Tuning a minibinder against a Deinococcus universal stress protein

Target sequence: MLNNDADQAAPQSYHRILVATGGAAHSQKAVERAIGLAQQFGAVLDVVVVVPTQRGVMASMAAGIPGSGEMEEQIAQSLHDVREAHLKAVVARAEQAGLNVYPHLRSAARAADVILDIAAETGADLIVLGRRHTTALSANLAGSVGLSVSRAALVDVLITH

Starting binder sequence, 63 residues: SEAVELAIKLYKKIEENNYKKYLRFLKDLIRYIIKTGETSDKELAKIFKIIEEHFEKELKEKQ

A model of the two together, with the target as the first chain:
Amino acid sequence: MLNNDADQAAPQSYHRILVATGGAAHSQKAVERAIGLAQQFGAVLDVVVVVPTQRGVMASMAAGIPGSGEMEEQIAQSLHDVREAHLKAVVARAEQAGLNVYPHLRSAARAADVILDIAAETGADLIVLGRRHTTALSANLAGSVGLSVSRAALVDVLITH
Amino acid sequence: SEAVELAIKLYKKIEENNYKKYLRFLKDLIRYIIKTGETSDKELAKIFKIIEEHFEKELKEKQ
């Protein structure tokens, strides 16, 4: 027996939205879209900033430079501090928009893995990502974060342009 | 931009002092940053200042 009520689609509703931002200015479209959607649906917003873990690549590039470990650590700390400041600014903006917002700052080599892990931990039902222009080499080595997340996600993924 | 100005200044100083490992490092880092696209001008400027400080210490030790 077919249930005729199943033919009427319920309006799409989101209760918990996760947005990932790379900390660069070009990710602003994803943040704006996620804030707008969270306002529209009355959803909780999780903001994720990933600090790129570049130690293996950095160490290879710095091979043979005296004291390079200290320099590498200073670079890593500088990246962390800038990304943390960006996260705080996005959270403040979301709070000004009246949202219930939670920050997540993570260091990882693979942003897609972190994004998916946090989405599972928080129970996000929408992931919002920005489209980034990356070099052909970066796209080939790691794949697009958006593509990797879309293939592995069990929830809706929105990629902004 | 500040990052570009710092990179040019740093490159010239390293080249003038014939520090091949630092020059290779700077070239490789710039290529990596361009290819990844994940590092802002502000982040780059801070990174180049850190490298400059480290290079200045190396110059003093070689005097």

The site on the universal stress protein was a largely helical surface, greasy around Met58, Met61, Ile65, Met71, Ile75 and Leu79, with charged Arg83 and Arg132 to one side. The binder met it with its second and third helices and the loop between them. All structures and binding outcomes here were computed, and none was measured in an assay.

Each design mutated the parent, meaning the best binder so far, and was compared with it.

The first design changed Arg24 to Met and Lys35 to Ile in helix 2, and its predicted binding was comparable to the parent's. Neither original residue had a steady hold on the target. Met24 found none either, and Ile35 only grazed target Leu141, so the added hydrophobic surface went mostly unused. The parent stayed.

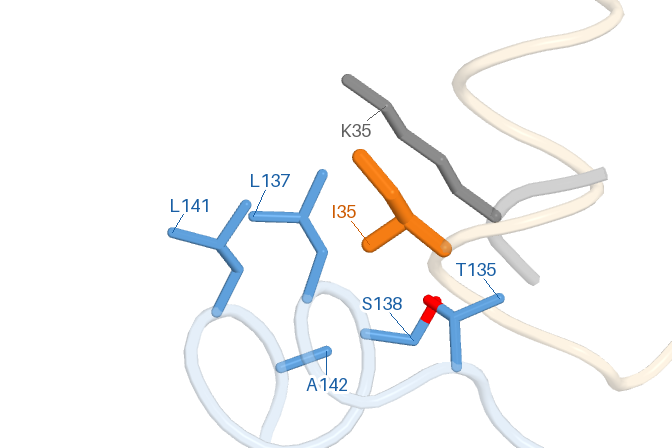
Lys35 to Ile near target Leu137 and Leu141, with the old side chain gray, the new one orange and target residues blue. Throughout, dashed lines are the polar contacts of just the one model drawn; only those that persist from model to model count as bonds in the text.

Next came Tyr22 to Trp in helix 2 and Lys57 to Arg in helix 3, and the computed outcome was an improvement. Tyr22 had rested on target Ile65, while the larger indole also reached Met71. Arg57 formed a salt bridge with target Glu70, where lysine had lacked a steady partner. Either gain could have been responsible, and both mutations passed into the new parent.

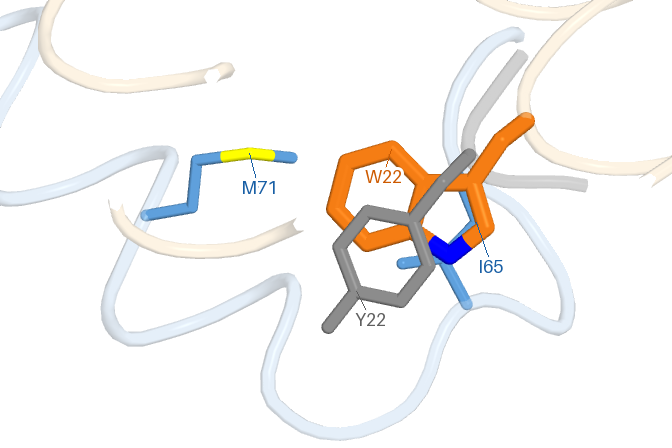
Tyr22 to Trp beside target Ile65 and Met71.

The predicted effect of Thr36 to Ser, in helix 2, and Glu38 to Leu, in the loop, was weaker binding. Position 36 had no steady contact either way. Leu38 kept the backbone hydrogen bond to target Arg83, but binder Ile51 lost target Met71. Removing an acid near target arginines may have hurt, and the design was dropped.

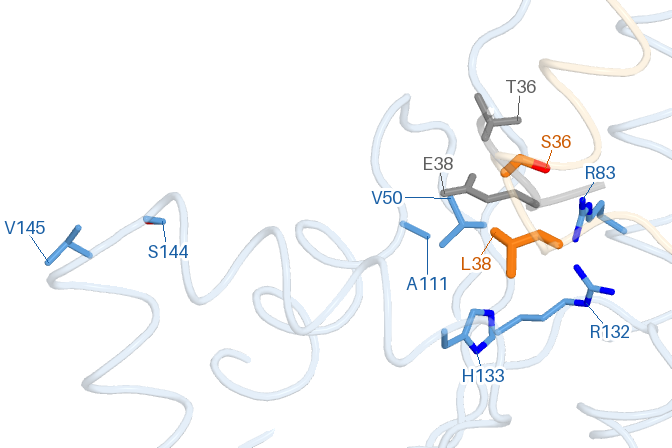
Glu38 to Leu and Thr36 to Ser near target Arg83 and Arg132.

A design with Lys21 to Thr, Trp22 to Tyr and Glu58 to Tyr was also expected to bind less tightly than the parent. Thr21 added target Ile65 to its contact with Gly64, and position 58, in helix 3, stayed on target Pro66. However, Tyr22 fell short of target Met71, and binder Leu29 lost target Met61. No single mutation could be blamed, and none was kept.

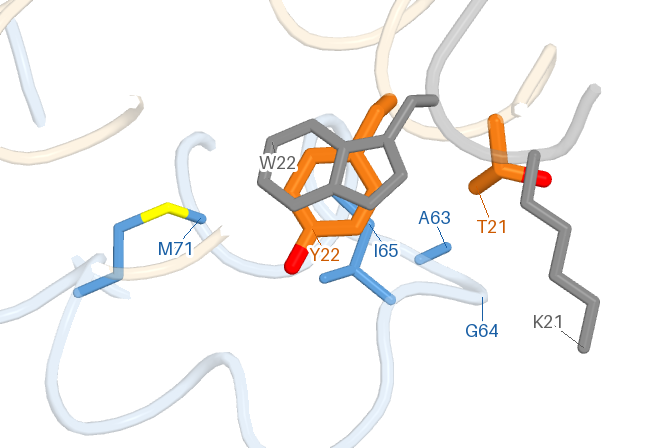
Lys21 to Thr and Trp22 to Tyr by target Gly64, Ile65 and Met71.

Asp28 to Glu, Leu29 to Phe and Ile34 to Thr, all in helix 2, appeared to leave modelled binding about the same. Glu28 still lay against target Met61, and Phe29 against Met58 and Met61, whose flexible side chains can plausibly accommodate larger neighbours. Thr34 merely brushed target Leu137. The parent was retained.

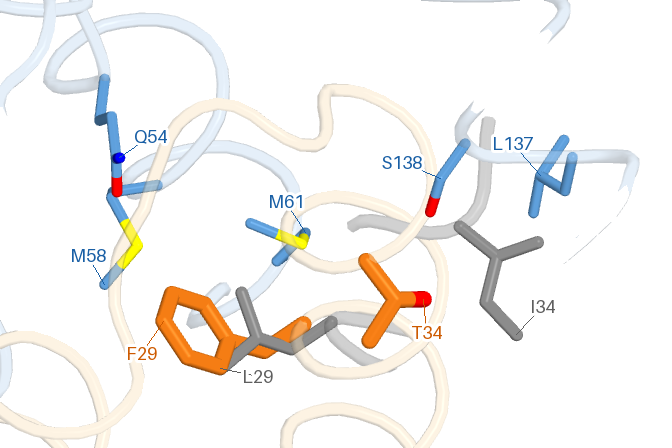
Leu29 to Phe and Ile34 to Thr with target Met58, Met61 and Leu137.

Phe25 to Asn, Glu43 to Asp and Glu58 to Tyr greatly weakened predicted binding. Phe25, in helix 2, had nestled among target Met58, Met61, Ala62, Ile65 and Met71, whereas small, polar Asn25 offered only a hydrogen bond to Ser60. In helix 3, Asp43 kept target Val82 but lost Leu79 and the salt bridge to Arg83. Tyr58 remained on target Pro66. The binder shifted, probably because two anchors were disturbed together, and the design was discarded.

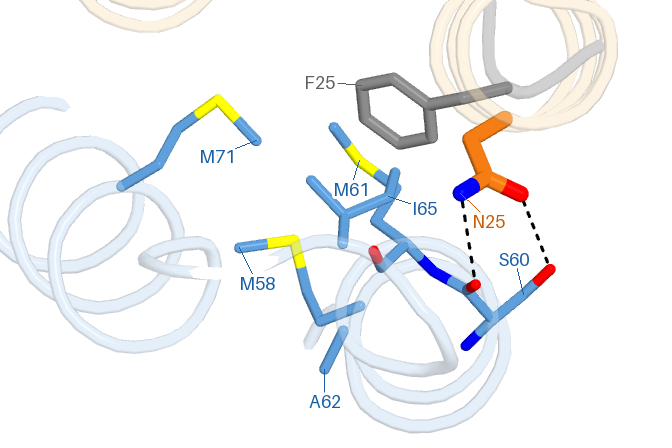
Phe25 to Asn among target Met58, Ser60, Met61, Ile65 and Met71.

With Glu38 to Ile and Glu58 to Asp, computed binding was reduced. Ile38 leaned on target Leu79 but gave up the backbone hydrogen bond to Arg83, and binder Ile51 again left target Met71. Asp58 still met target Pro66. This second hydrophobic replacement at position 38 suggested that glutamate suited the loop better, so the parent stood.

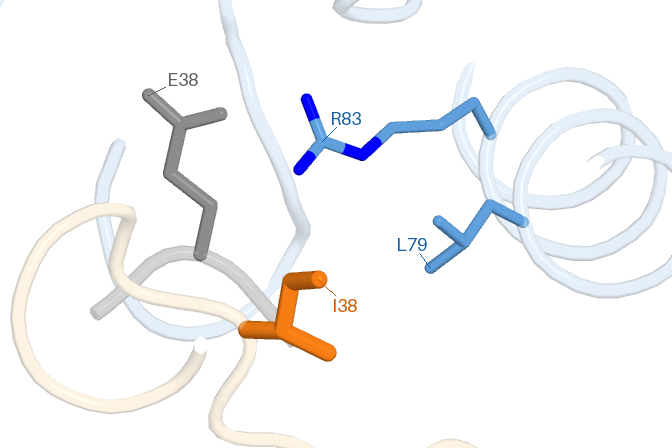
Glu38 to Ile near target Leu79 and Arg83, with the old binder laid onto the new pose.

Helix 3 then received Glu43 to Asp and His54 to Phe, and the predicted result was a decline. Asp43 kept the salt bridge to target Arg83 this time but, being one carbon shorter, lost the packing against Leu79 and Arg83. Phe54 covered target Glu70, Met71 and Gln74 without histidine's hydrogen bond to Gln74. The binder moved, its Ile51 lost target Met71, and neither mutation was adopted.

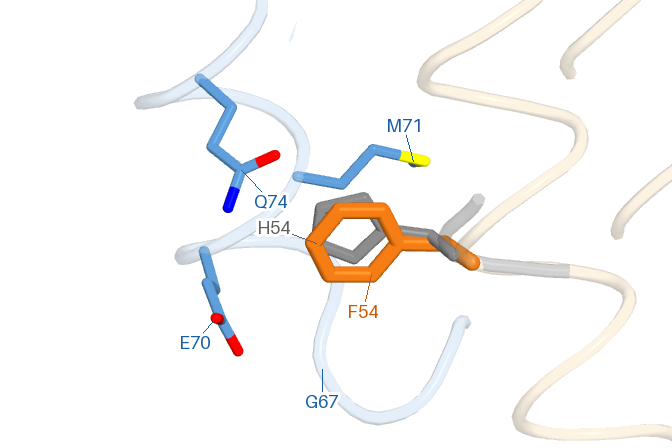
His54 to Phe against target Glu70, Met71 and Gln74.

The expected effect of Thr39 to Tyr and Ser40 to Thr in the loop, with Glu53 to Lys in helix 3, was stronger binding. Thr39 had only skimmed target Arg83, but Tyr39 packed against Pro52, Gln54 and Leu79 and hydrogen bonded to Gln54. Thr40 settled on target Gly23 and Ala24, where serine had made no steady contact, while Lys53 came just within reach of target Gln74. Binder Glu38 also picked up target Pro52 and a salt bridge to Arg132. The better seated loop probably explained the gain, and this design became the parent.

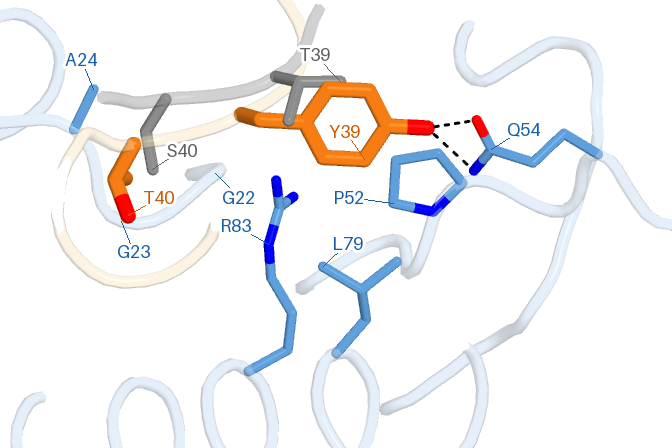
Thr39 to Tyr and Ser40 to Thr with target Gly23, Ala24, Pro52, Gln54 and Leu79.

The variant carrying Glu16 to Arg, Trp22 to Tyr and Lys35 to Arg was predicted to bind about as tightly as this parent. Position 16, in helix 1, stayed clear of the target. Tyr22 gave up target Met71, Arg35 lost the contact lysine now made with target Leu141, and binder Ile51 lost target Ile75. Evidently the indole at position 22 was not essential here. The parent was unchanged.

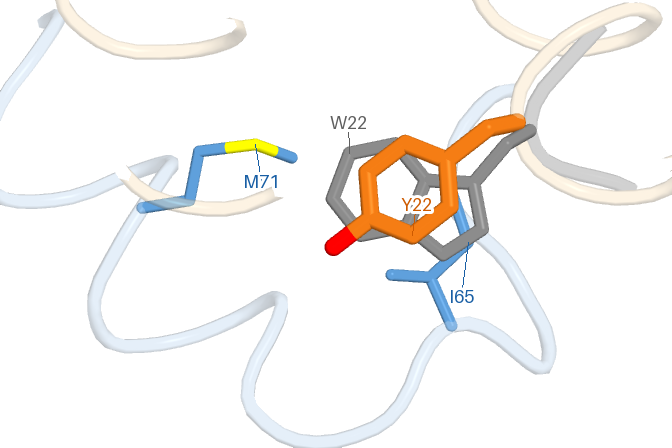
Trp22 to Tyr next to target Ile65 and Met71.

Leu29 to Phe, Ile34 to Ser and Thr36 to Tyr seemed to make little difference to computed binding and were not kept. Phe29 again matched leucine's contacts with the two target methionines. Ser34 traded packing on target Leu137 for a hydrogen bond to its backbone, Tyr36 only grazed target Leu141, and binder Glu38 lost target Pro52.

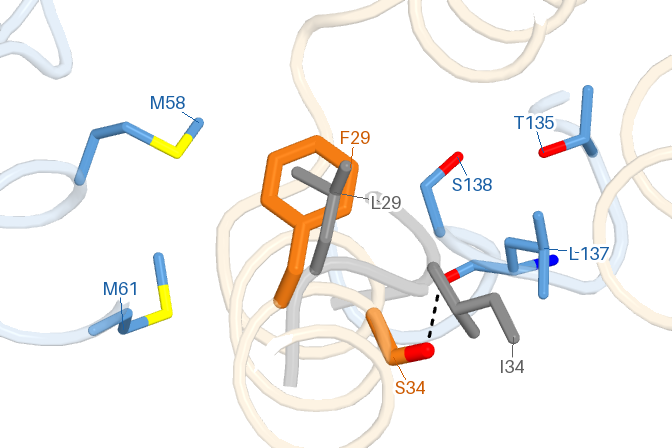
Ile34 to Ser and Leu29 to Phe near target Leu137, Met58 and Met61.

Lys35 to Arg with Glu58 to Tyr had no clear effect on predicted binding, and the parent stayed. Arg35 loosened the contact with target Leu141, while binder Gly37 gained a backbone hydrogen bond to target Arg132. Tyr58 rested on target Pro66 just as glutamate had, suggesting that this mutation had not driven the earlier declines.

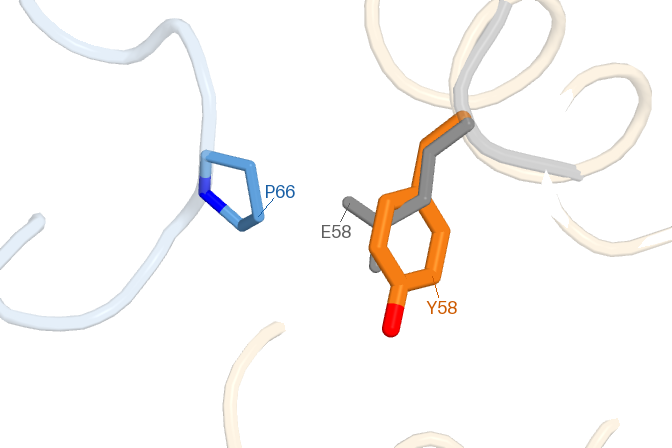
Glu58 to Tyr beside target Pro66.

For Ile34 to Leu, Ile47 to Phe and Ile50 to Tyr, modelled binding fell below the parent's. Leu34 let go of target Leu137. In helix 3, Phe47 kept target Ile75 and Leu79, but Tyr50 exchanged Ile75 for Ser78 while staying on Gln74. Two aromatic rings may have fitted between the helices less well than compact isoleucines. The design was set aside.

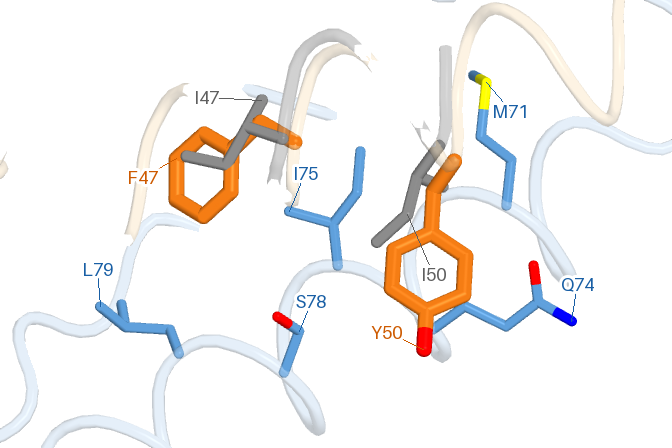
Ile50 to Tyr and Ile47 to Phe along target Gln74, Ile75, Ser78 and Leu79.

Lys21 to Leu and Ile34 to Lys followed, and the predicted outcome was essentially no change. Leu21 packed against target Gly64, which lysine had by now only brushed. Lys34 lost target Leu137 at no evident cost, pointing to a peripheral role for that contact. Neither mutation was carried forward.

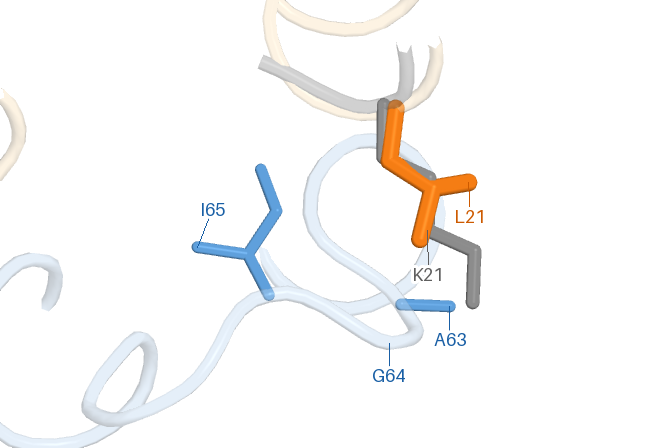
Lys21 to Leu near target Gly64 and Ile65.

The computed effect of Arg24 to His, Glu43 to Arg and Arg57 to Trp was much weaker binding. His24 lost only faint contacts, but the other two mutations removed the salt bridges to target Arg83 and Glu70. Arg43 held only target Val82 and brought a positive charge near Arg83, a likely source of repulsion. The binder shifted, its Phe25 leaving target Met58 and its Glu38 leaving target Pro52 and Arg83. The parent remained.

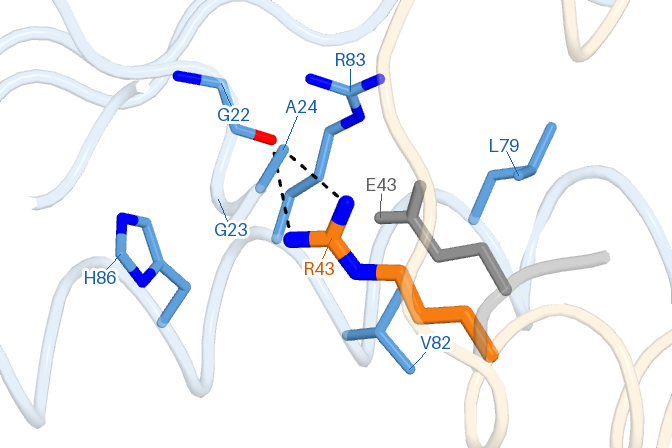
Glu43 to Arg by target Leu79, Val82 and Arg83.

A design with Lys21 to Glu, Arg24 to Ser and Tyr32 to Arg, all in helix 2, was expected to bind about as well as the parent, and did not replace it. Glu21 lay on target Gly64, Ser24 made no steady contact, and Arg32 kept target Val57 but lost Gln54. Elsewhere, contacts with target Met58, Pro66 and Arg132 lapsed, and it was unclear why these losses cost so little.

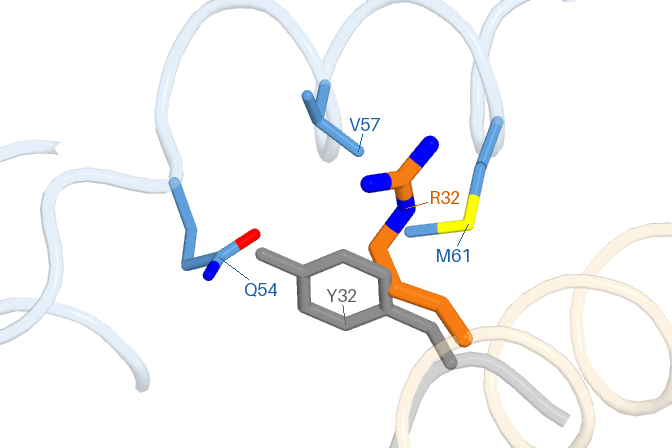
Tyr32 to Arg near target Gln54, Val57 and Met61.

Glu38 to Met, Glu43 to Lys and Ile47 to Val appeared to impair modelled binding severely. Met38 packed against target Leu79 and Arg83, but the salt bridges to Arg132 and Arg83 and the backbone hydrogen bond all vanished. Lys43 touched only target Val82, and the smaller Val47 lost Leu79. As the binder moved, its Tyr39 left target Pro52 and Leu79. Losing both acids beside the target arginines probably mattered, and the design was rejected.

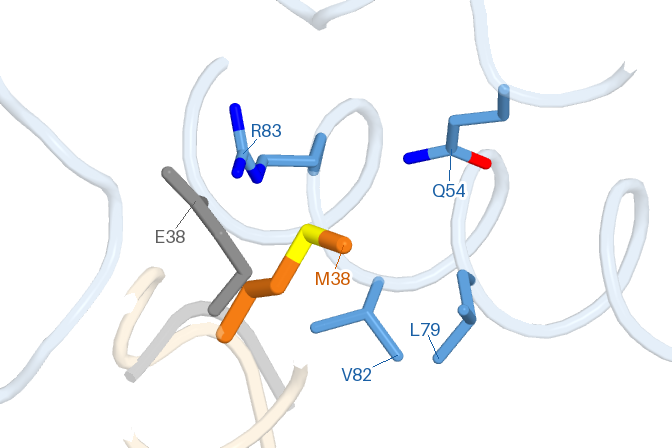
Glu38 to Met near target Leu79 and Arg83, with the old binder laid onto the new pose.

Lys35 to Arg and His54 to Phe left predicted binding about level, so the parent stood. Arg35 again only skimmed target Leu141. Phe54 kept its packing, and binder Lys53 took over the hydrogen bond to target Gln74, although binder Ile51 lost target Ile75. This hinted that Asp43 had caused the earlier decline with Phe54, though that parent had lacked Lys53.

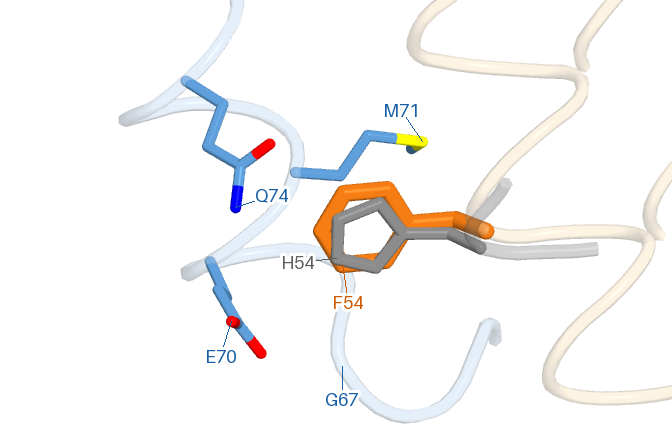
His54 to Phe with target Glu70, Met71 and Gln74.

The best design overall combined Tyr22 to Trp, Thr39 to Tyr, Ser40 to Thr, Glu53 to Lys and Lys57 to Arg. It was predicted to bind far better than the starting binder, with a confidently modelled interface.

Final sequence: SEAVELAIKLYKKIEENNYKKWLRFLKDLIRYIIKTGEYTDKELAKIFKIIEKHFERELKEKQ

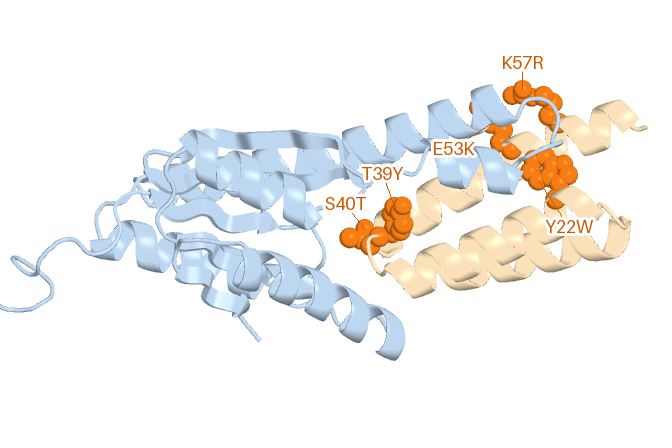
The whole final complex, with the target pale blue, the binder pale orange and side chains that differ from the start as orange spheres.

For this target, the predictions favor a hydrophobic centre flanked by matched charges. On the binder, that means aromatic Phe25 among the target methionines, supported by Trp or Tyr at 22 and Leu or Phe at 29, with isoleucines at 47, 50 and 51 along target Met71 to Leu79. They favor a loop with Tyr39 reaching target Pro52, Gln54 and Leu79, and Thr40 against Gly23 and Ala24. Binder Glu38 and Glu43 suit target Arg132 and Arg83, and binder Arg57 suits target Glu70.

Binder positions 21, 24, 34, 35 and 58 looked comparatively permissive. Although every mutation was tested alongside others, the predictions argue against a small polar residue at 25, a hydrophobic one at 38, a shorter or positive one at 43, and aromatic rings at both 47 and 50.